Scientist: The target is a BRCT domain-containing protein from Acinetobacter: MNSEAVDSLYIKRFIETNELSDEEVSEPHYQEMIAWLDKFVTYFFHVREISSYKHVTYKKIYDVIKPIENSEFKIFVNNLLILNVLDDHFQACDLYSEDIISVDKEWINECILNQSYVDPFTEESISKEDFSKIISRYFSFTDEFKEYLKHDHS

The starting minibinder is: MSRLQILEYLEKKNPSMFKKITALILRLIYETFNKMGGGGNYTFEEVDEILKIVQDKAIKELGKNEDDKTMIKLAAQFILFQLVYIN

Modelled complex:
């Protein structure tokens, strides 16, 4: 397995971004996240056609790294966003018709920050619970990460 | 200005501080979840308490001025609510 250079770069960026001391890096929590990051990068480094991954779900990422705790898993995924590995996107699924549409990120962010939840299909106010049933998050790879995976990793 | 517009303005004004604040907020959310247990399955009341804990701790650590305090408050709300309310 020859992914050491790839893993080293993003592991270094993770340590720098989180401002981890040498002592903190040794803690089980951070060692586990570093191991997940290593698994994630290694898995996608070996994928034959990275451009085919246009709609990456939480489930796909979960299946690659196999975390135990859902809260820790979502925190890890948000670190992938901070590291510019992934971009996030939103979609809505109508509960009755099962239609799926893309939902503007700015619109979702407004709902969350203002705590004013609107059904994108009916444009009517709905509960927080119903909003979470309709709206889901998915991901795509950034151009930076895709370009990194294409290059010789020396 | 809306809360989102304020957060976006502050991010543009100081991108390095925004990155530092968001990384700290993620660490504090993780630590608070571990202390409480539950694996991210919290009542609305528990989410509000987690938000207050995270905001207070992040402000104590990085809240040097009013812009940074505002960025922390809004970013913590956005990140936490997205984590717990969006699938």
């Amino acid at each position: 397995m020859n992914s050491e250079a790839v893993d080293s770069l993003y592991i270094k960026r993770f340590i720098e971004t989180n401002e981890l001391s040498d002592e903190e890096v040794s803690e089980p929590h951070y060692q586990e996240m570093i191991a997940w990051l290593d698994k994630f990068v290694t898995y996608f480094f070996h994928v034959r056609e990275i451009s085919s991954y246009k709609h990456v779900t939480y489930k796909k990422i979960y299946d690659v790294i196999k975390p135990i705790e859902n809260s820790e898993f979502k925190i890890f995924v948000n670190n992938l966003l901070i590291l510019n590995v992934l971009d996030d996107h939103f979609q809505a699924c109508d509960l009755y018709s099962e239609d799926i549409i893309s939902v503007d990120k700015e619109w979702i962010n407004e709902c969350i920050l203002n705590q004013s939840y609107v059904d994108p299909f009916t444009e009517e106010s709905i509960s927080k619970e119903d909003f979470s049933k309709i709206i889901s998050r998915y991901f795509s790879f950034t151009d930076e990460f895709k370009e990194y995976l294409k290059h010789d990793h020396s | 200005m809306s809360r989102l517009q304020i957060l976006e303005y502050l991010e543009k004004k100081n991108p390095s501080m925004f990155k530092k604040i968001t990384a700290l907020i993620l660490r504090l959310i993780y630590e608070t979840f571990n202390k409480m247990g539950g694996g991210g399955n919290y009542t609305f009341e528990e989410v509000d308490e987690i938000l207050k804990i995270v905001q207070d701790k992040a402000i104590k650590e990085l809240g040097k001025n009013e812009d940074d305090k505002t960025m922390i408050k809004l970013a913590a709300q956005f990140i936490l609510f997205q984590l717990v309310y969006i699938n």

Colleague: All the structures and effects we discuss are computed predictions about the interface, not measurements.

Scientist: The binder's Phe44, in helix 3, rests against the target's Lys128 and Glu129. What does F44D do?

Colleague: It is expected to help, and this variant becomes the incumbent, the design to beat. Asp44 forms a salt bridge with Lys128, which probably outweighs repulsion from nearby Glu129.

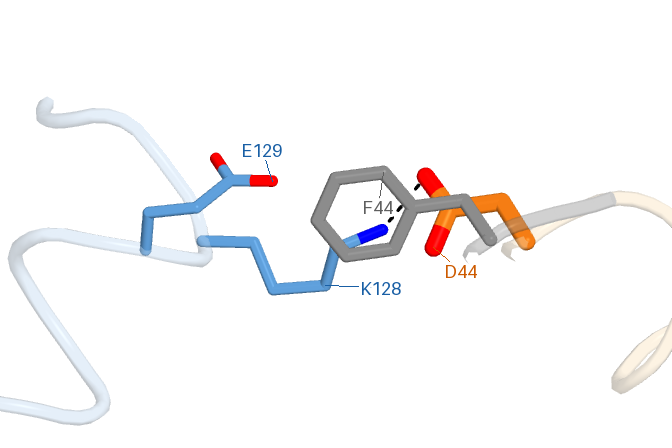
F44D beside target Lys128 and Glu129, with the old side chain gray, the new one orange and target residues blue. These views use one predicted model apiece and draw its polar contacts as dashes; some don't hold up in repeat predictions, and the text doesn't count them.

Scientist: What about G39S, at a loop glycine that just grazes the target's Ser71?

Colleague: The prediction is neutral, so Gly39 stays. Serine finds no lasting contact with the target.

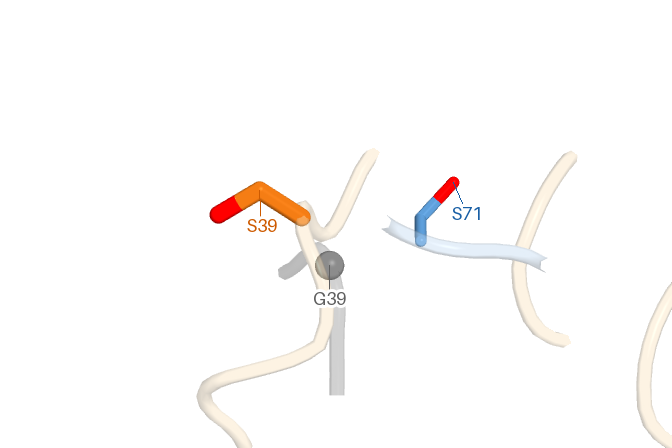
G39S with target Ser71.

Scientist: In helix 2, the binder's Tyr30 hydrogen-bonds to the target's His29 and Glu72 and lies against Ile75. How does Y30M fare?

Colleague: It outperforms the incumbent in silico and is carried forward. Met30 gives up the hydrogen bonds but keeps those neighbors and reaches the target's Tyr30 and Met33. A flexible, nonpolar chain seems to fit this partly hydrophobic patch better. Binder Lys20 also settles against target Glu19.

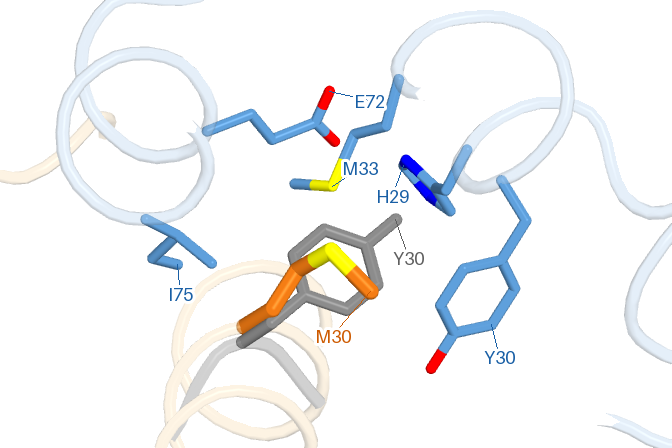
Y30M among target His29, Tyr30, Met33, Glu72 and Ile75.

Scientist: Arg3, in binder helix 1, touches the target's Leu113 and hydrogen-bonds to its backbone. Does R3K matter?

Colleague: It is predicted to be harmless, with no gain, so arginine remains. Lysine still touches Leu113 without the hydrogen bond, suggesting that the bond adds little.

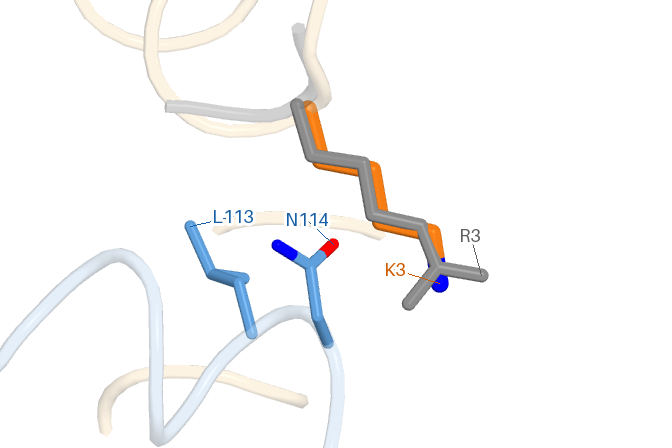
R3K near target Leu113 and Asn114.

Scientist: Tyr85, in binder helix 4, leans on the target's Lys128 and hydrogen-bonds to it. What happens with Y85D?

Colleague: That change is predicted to impair binding and is dropped. Asp85 gains a salt bridge to Lys128 and hydrogen bonds to target Gln115 and Tyr117, but binder Arg3 and Phe81 lose their packing against target Leu113 and Ile112, respectively. The new bonds may not repay that loss and the cost of stripping water from a charge.

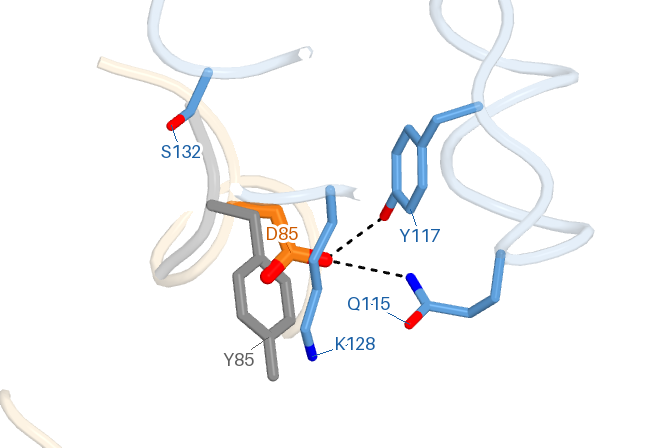
Y85D with target Gln115, Tyr117, Lys128 and Ser132.

Scientist: And N87I? The binder's terminal asparagine hydrogen-bonds to the backbone of target Ser132 and pairs backbone to backbone with Arg137.

Colleague: It is expected to hurt badly, so Asn87 is retained. Isoleucine loses both bonds and lies against target Tyr58, while binder Ile86 leaves target Ile135. The tail probably needs those polar anchors to stay seated along the target's strand.

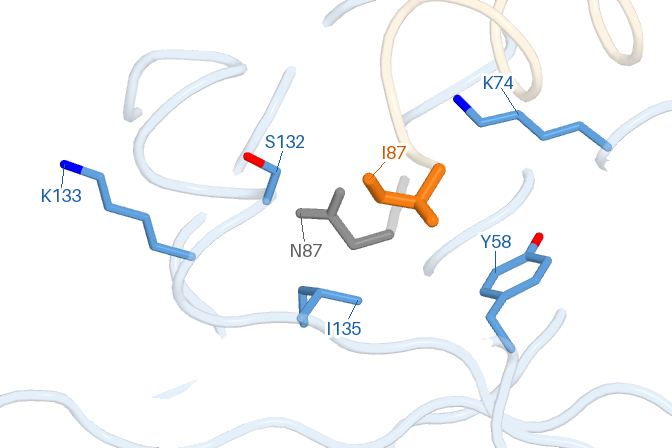
N87I with target Tyr58, Lys74, Ser132 and Ile135.

Scientist: Back in helix 2, Arg27 forms a salt bridge with the target's Glu24 and rests on its Tyr30. What does R27T do?

Colleague: This variant underperforms by a wide margin in silico and is set aside. Threonine only brushes target Asn18 and Tyr30. Short and uncharged, it cannot supply the salt bridge, which likely explains the drop.

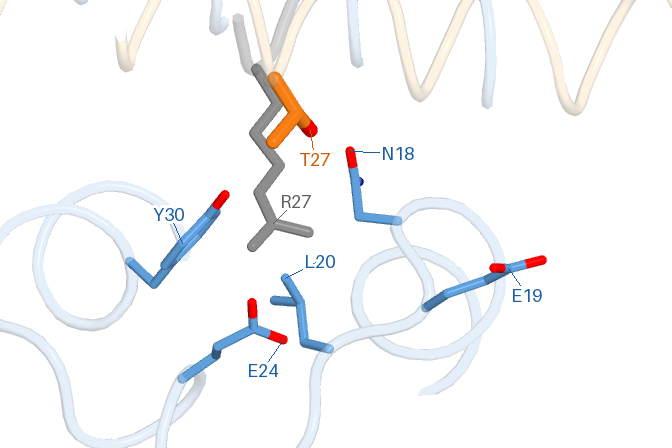
R27T near target Asn18, Glu24 and Tyr30.

Scientist: How about R27K, at that same arginine between Glu24 and Tyr30 of the target?

Colleague: Predicted binding is about the same, and Arg27 stays. Lysine preserves both contacts, supporting the idea that length and positive charge are what count here.

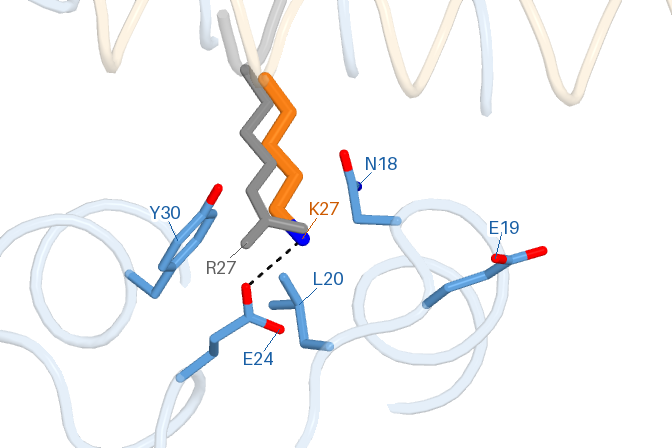
R27K near target Asn18, Glu24 and Tyr30.

Scientist: Returning to binder Tyr85, against the target's Lys128, what comes of Y85Q?

Colleague: It ties with the incumbent in silico and is not adopted. Gln85 keeps touching Lys128 and hydrogen-bonds to target Tyr117. Its backbone bonds to target Ser132, while binder Asn87 loses its own bond there. An aromatic ring appears optional at this position.

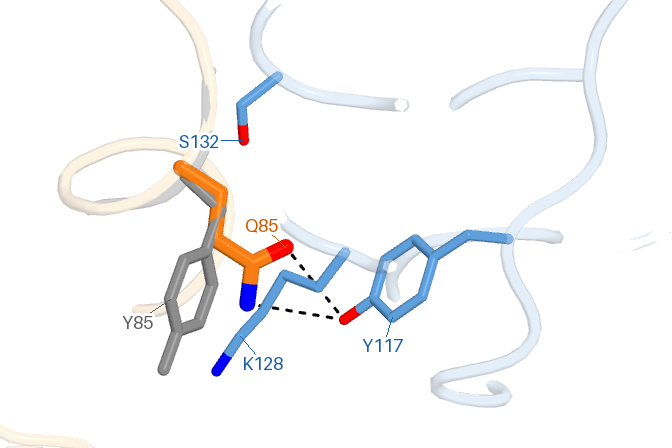
Y85Q with target Tyr117, Lys128 and Ser132.

Scientist: Binder Met30 sits among the target's His29, Tyr30, Met33, Glu72 and Ile75. What about M30Q?

Colleague: It is predicted to be harmful, so methionine stays. Of those neighbors, glutamine keeps only Glu72 and Ile75, and new hydrogen bonds elsewhere do not compensate. Since the two side chains are similar in length, methionine's nonpolar character probably matters.

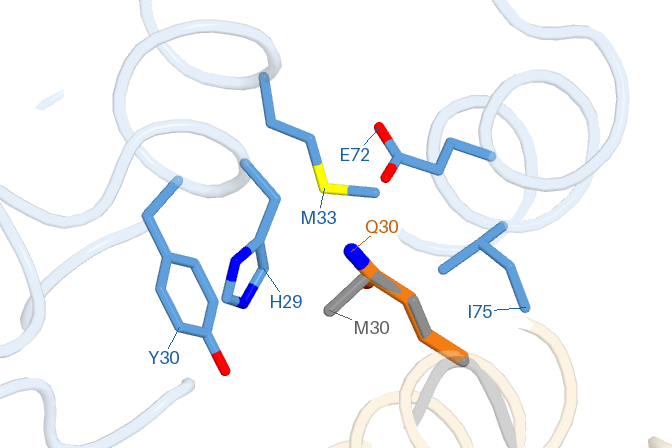
M30Q among target His29, Tyr30, Met33, Glu72 and Ile75.

Scientist: In helix 4, Phe78 presses against the target's Asn109, Ile112 and Leu113. How does F78I compare?

Colleague: It is predicted to improve binding greatly, giving a new incumbent. Ile78 itself touches only Asn109 and Leu113, but its neighbors rearrange. Binder Leu74 reaches Leu113, and binder Phe81 trades target Gln115 for Tyr117 and Lys128, though binder Gln82 and Ile86 lose touch with Ile112. The smaller side chain may let the helix seat better, but the contacts alone do not explain so large a gain.

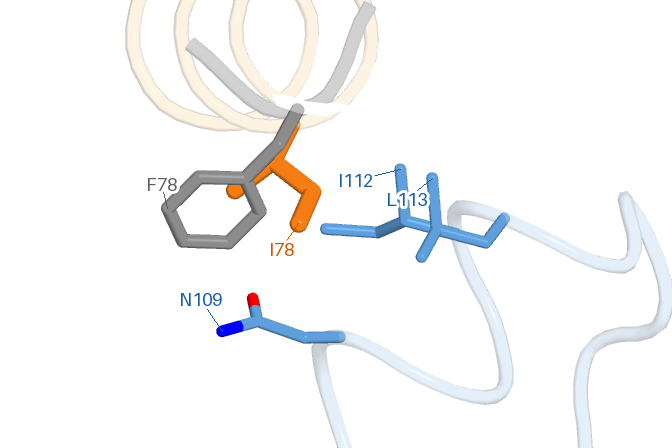
F78I beside target Asn109, Ile112 and Leu113.

Scientist: Binder Tyr85 now rests on target Lys128, with its backbone bonded to Ser132. Does Y85F make a difference?

Colleague: No real difference is predicted, and tyrosine is kept. Phenylalanine makes the same contacts, so the hydroxyl looks dispensable.

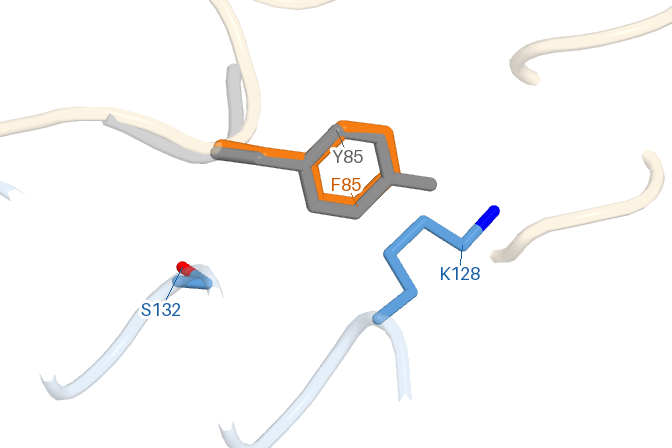
Y85F with target Lys128 and Ser132.

Scientist: Phe33, in binder helix 2, only skims the target's Ser71. What does F33Y bring?

Colleague: It is expected neither to help nor to hurt, so Phe33 remains. Tyrosine reaches target Ile75 as binder Ile29 loses it, perhaps an even exchange.

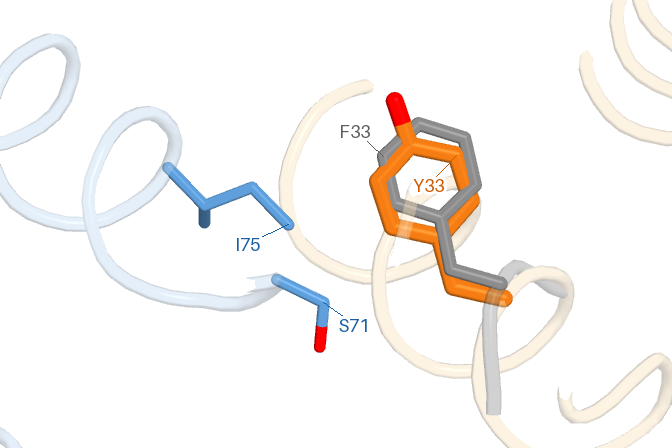
F33Y near target Ser71 and Ile75.

Scientist: What about R3K on this incumbent, where Arg3 still touches target Leu113 and bonds to its backbone?

Colleague: Again it comes out level in silico and is left out. Lysine keeps the packing and loses the bond, as before.

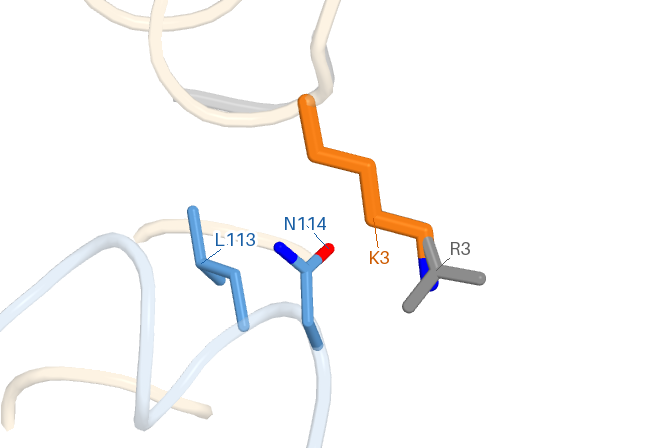
R3K beside target Leu113 and Asn114.

Scientist: Asn34, in binder helix 2, hydrogen-bonds to the target's His29. And N34R?

Colleague: Predicted binding hardly moves, so the incumbent stands. Arginine lies against His29 and forms a salt bridge with target Glu72, which may merely offset the lost hydrogen bond.

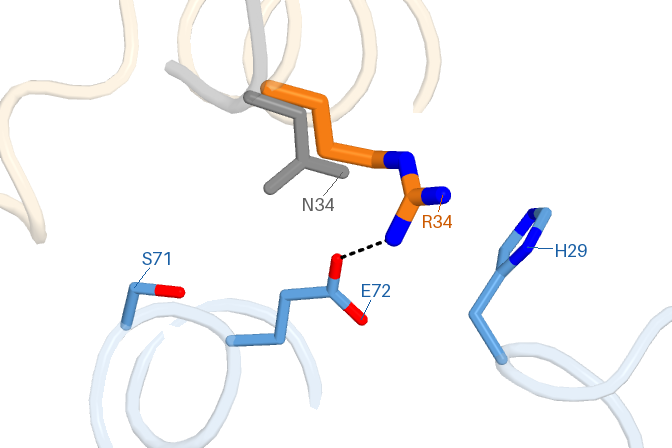
N34R with target His29, Ser71 and Glu72.

Scientist: In helix 1, Leu4 nestles among the target's Glu106, Asn109, Glu110 and Leu113. How does L4M do?

Colleague: The change is predicted to be harmless but no better, and leucine stays. Met4 covers much the same surface, with a backbone hydrogen bond replacing the packing at Glu110. Either nonpolar chain seems adequate.

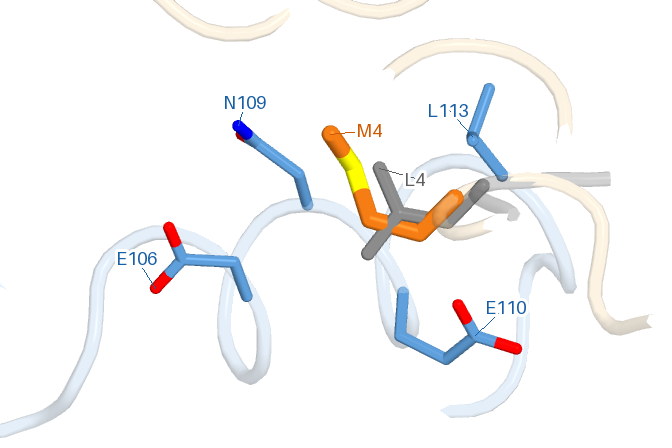
L4M among target Glu106, Asn109, Glu110 and Leu113.

Scientist: Binder Asp44 has its salt bridge to target Lys128. What follows from D44E?

Colleague: It matches the incumbent in silico, so Asp44 is retained. Glutamate keeps the bridge while sitting close to the like charge of target Glu129. Charge appears to matter more than length here.

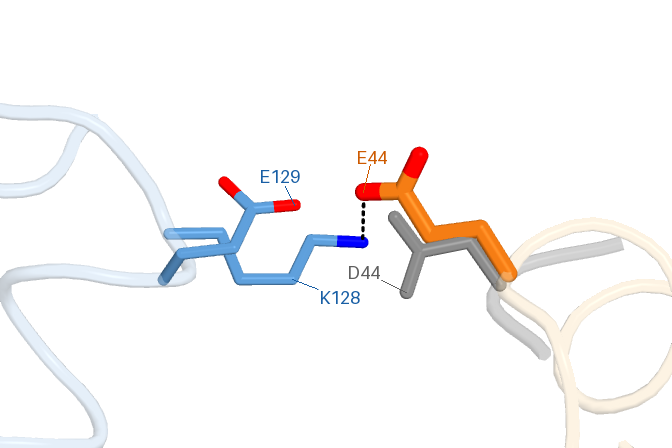
D44E beside target Lys128 and Glu129.

Scientist: Which design is best overall?

Colleague: The variant with F44D+Y30M+F78I, which far outperforms the start in silico and has a confidently predicted interface: MSRLQILEYLEKKNPSMFKKITALILRLIMETFNKMGGGGNYTDEEVDEILKIVQDKAIKELGKNEDDKTMIKLAAQIILFQLVYIN

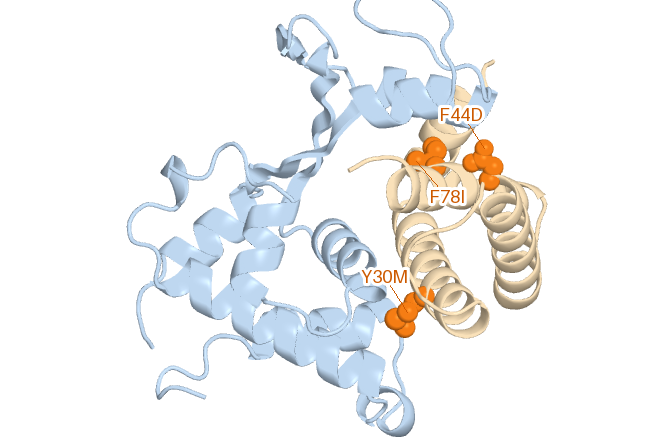
The whole final complex, with the target pale blue, the binder pale orange and the side chains from F44D+Y30M+F78I as orange spheres.

Scientist: So what does this target want from a binder?

Colleague: The predictions favor an interface carried mainly by helices 2 and 4 and the tail. On helix 2, they favor a long, positive side chain at 27 for the target's Glu24, and flexible, nonpolar methionine at 30 for the patch around its Met33 and Ile75. On helix 4, they prefer isoleucine to phenylalanine at 78, against target Asn109 and Leu113. They also favor an acidic residue at 44, facing target Lys128, and asparagine at 87, which in the final model hydrogen-bonds to target Lys74 and the backbone of Arg137.

Position 85 accepts the uncharged tyrosine, phenylalanine or glutamine, and the changes at 3, 4, 33, 34 and 39 matter little. The predictions argue against aspartate at 85, a short uncharged residue at 27, glutamine at 30 and isoleucine at 87. A new salt bridge is no guarantee of better predicted binding, so weigh it against the contacts it displaces.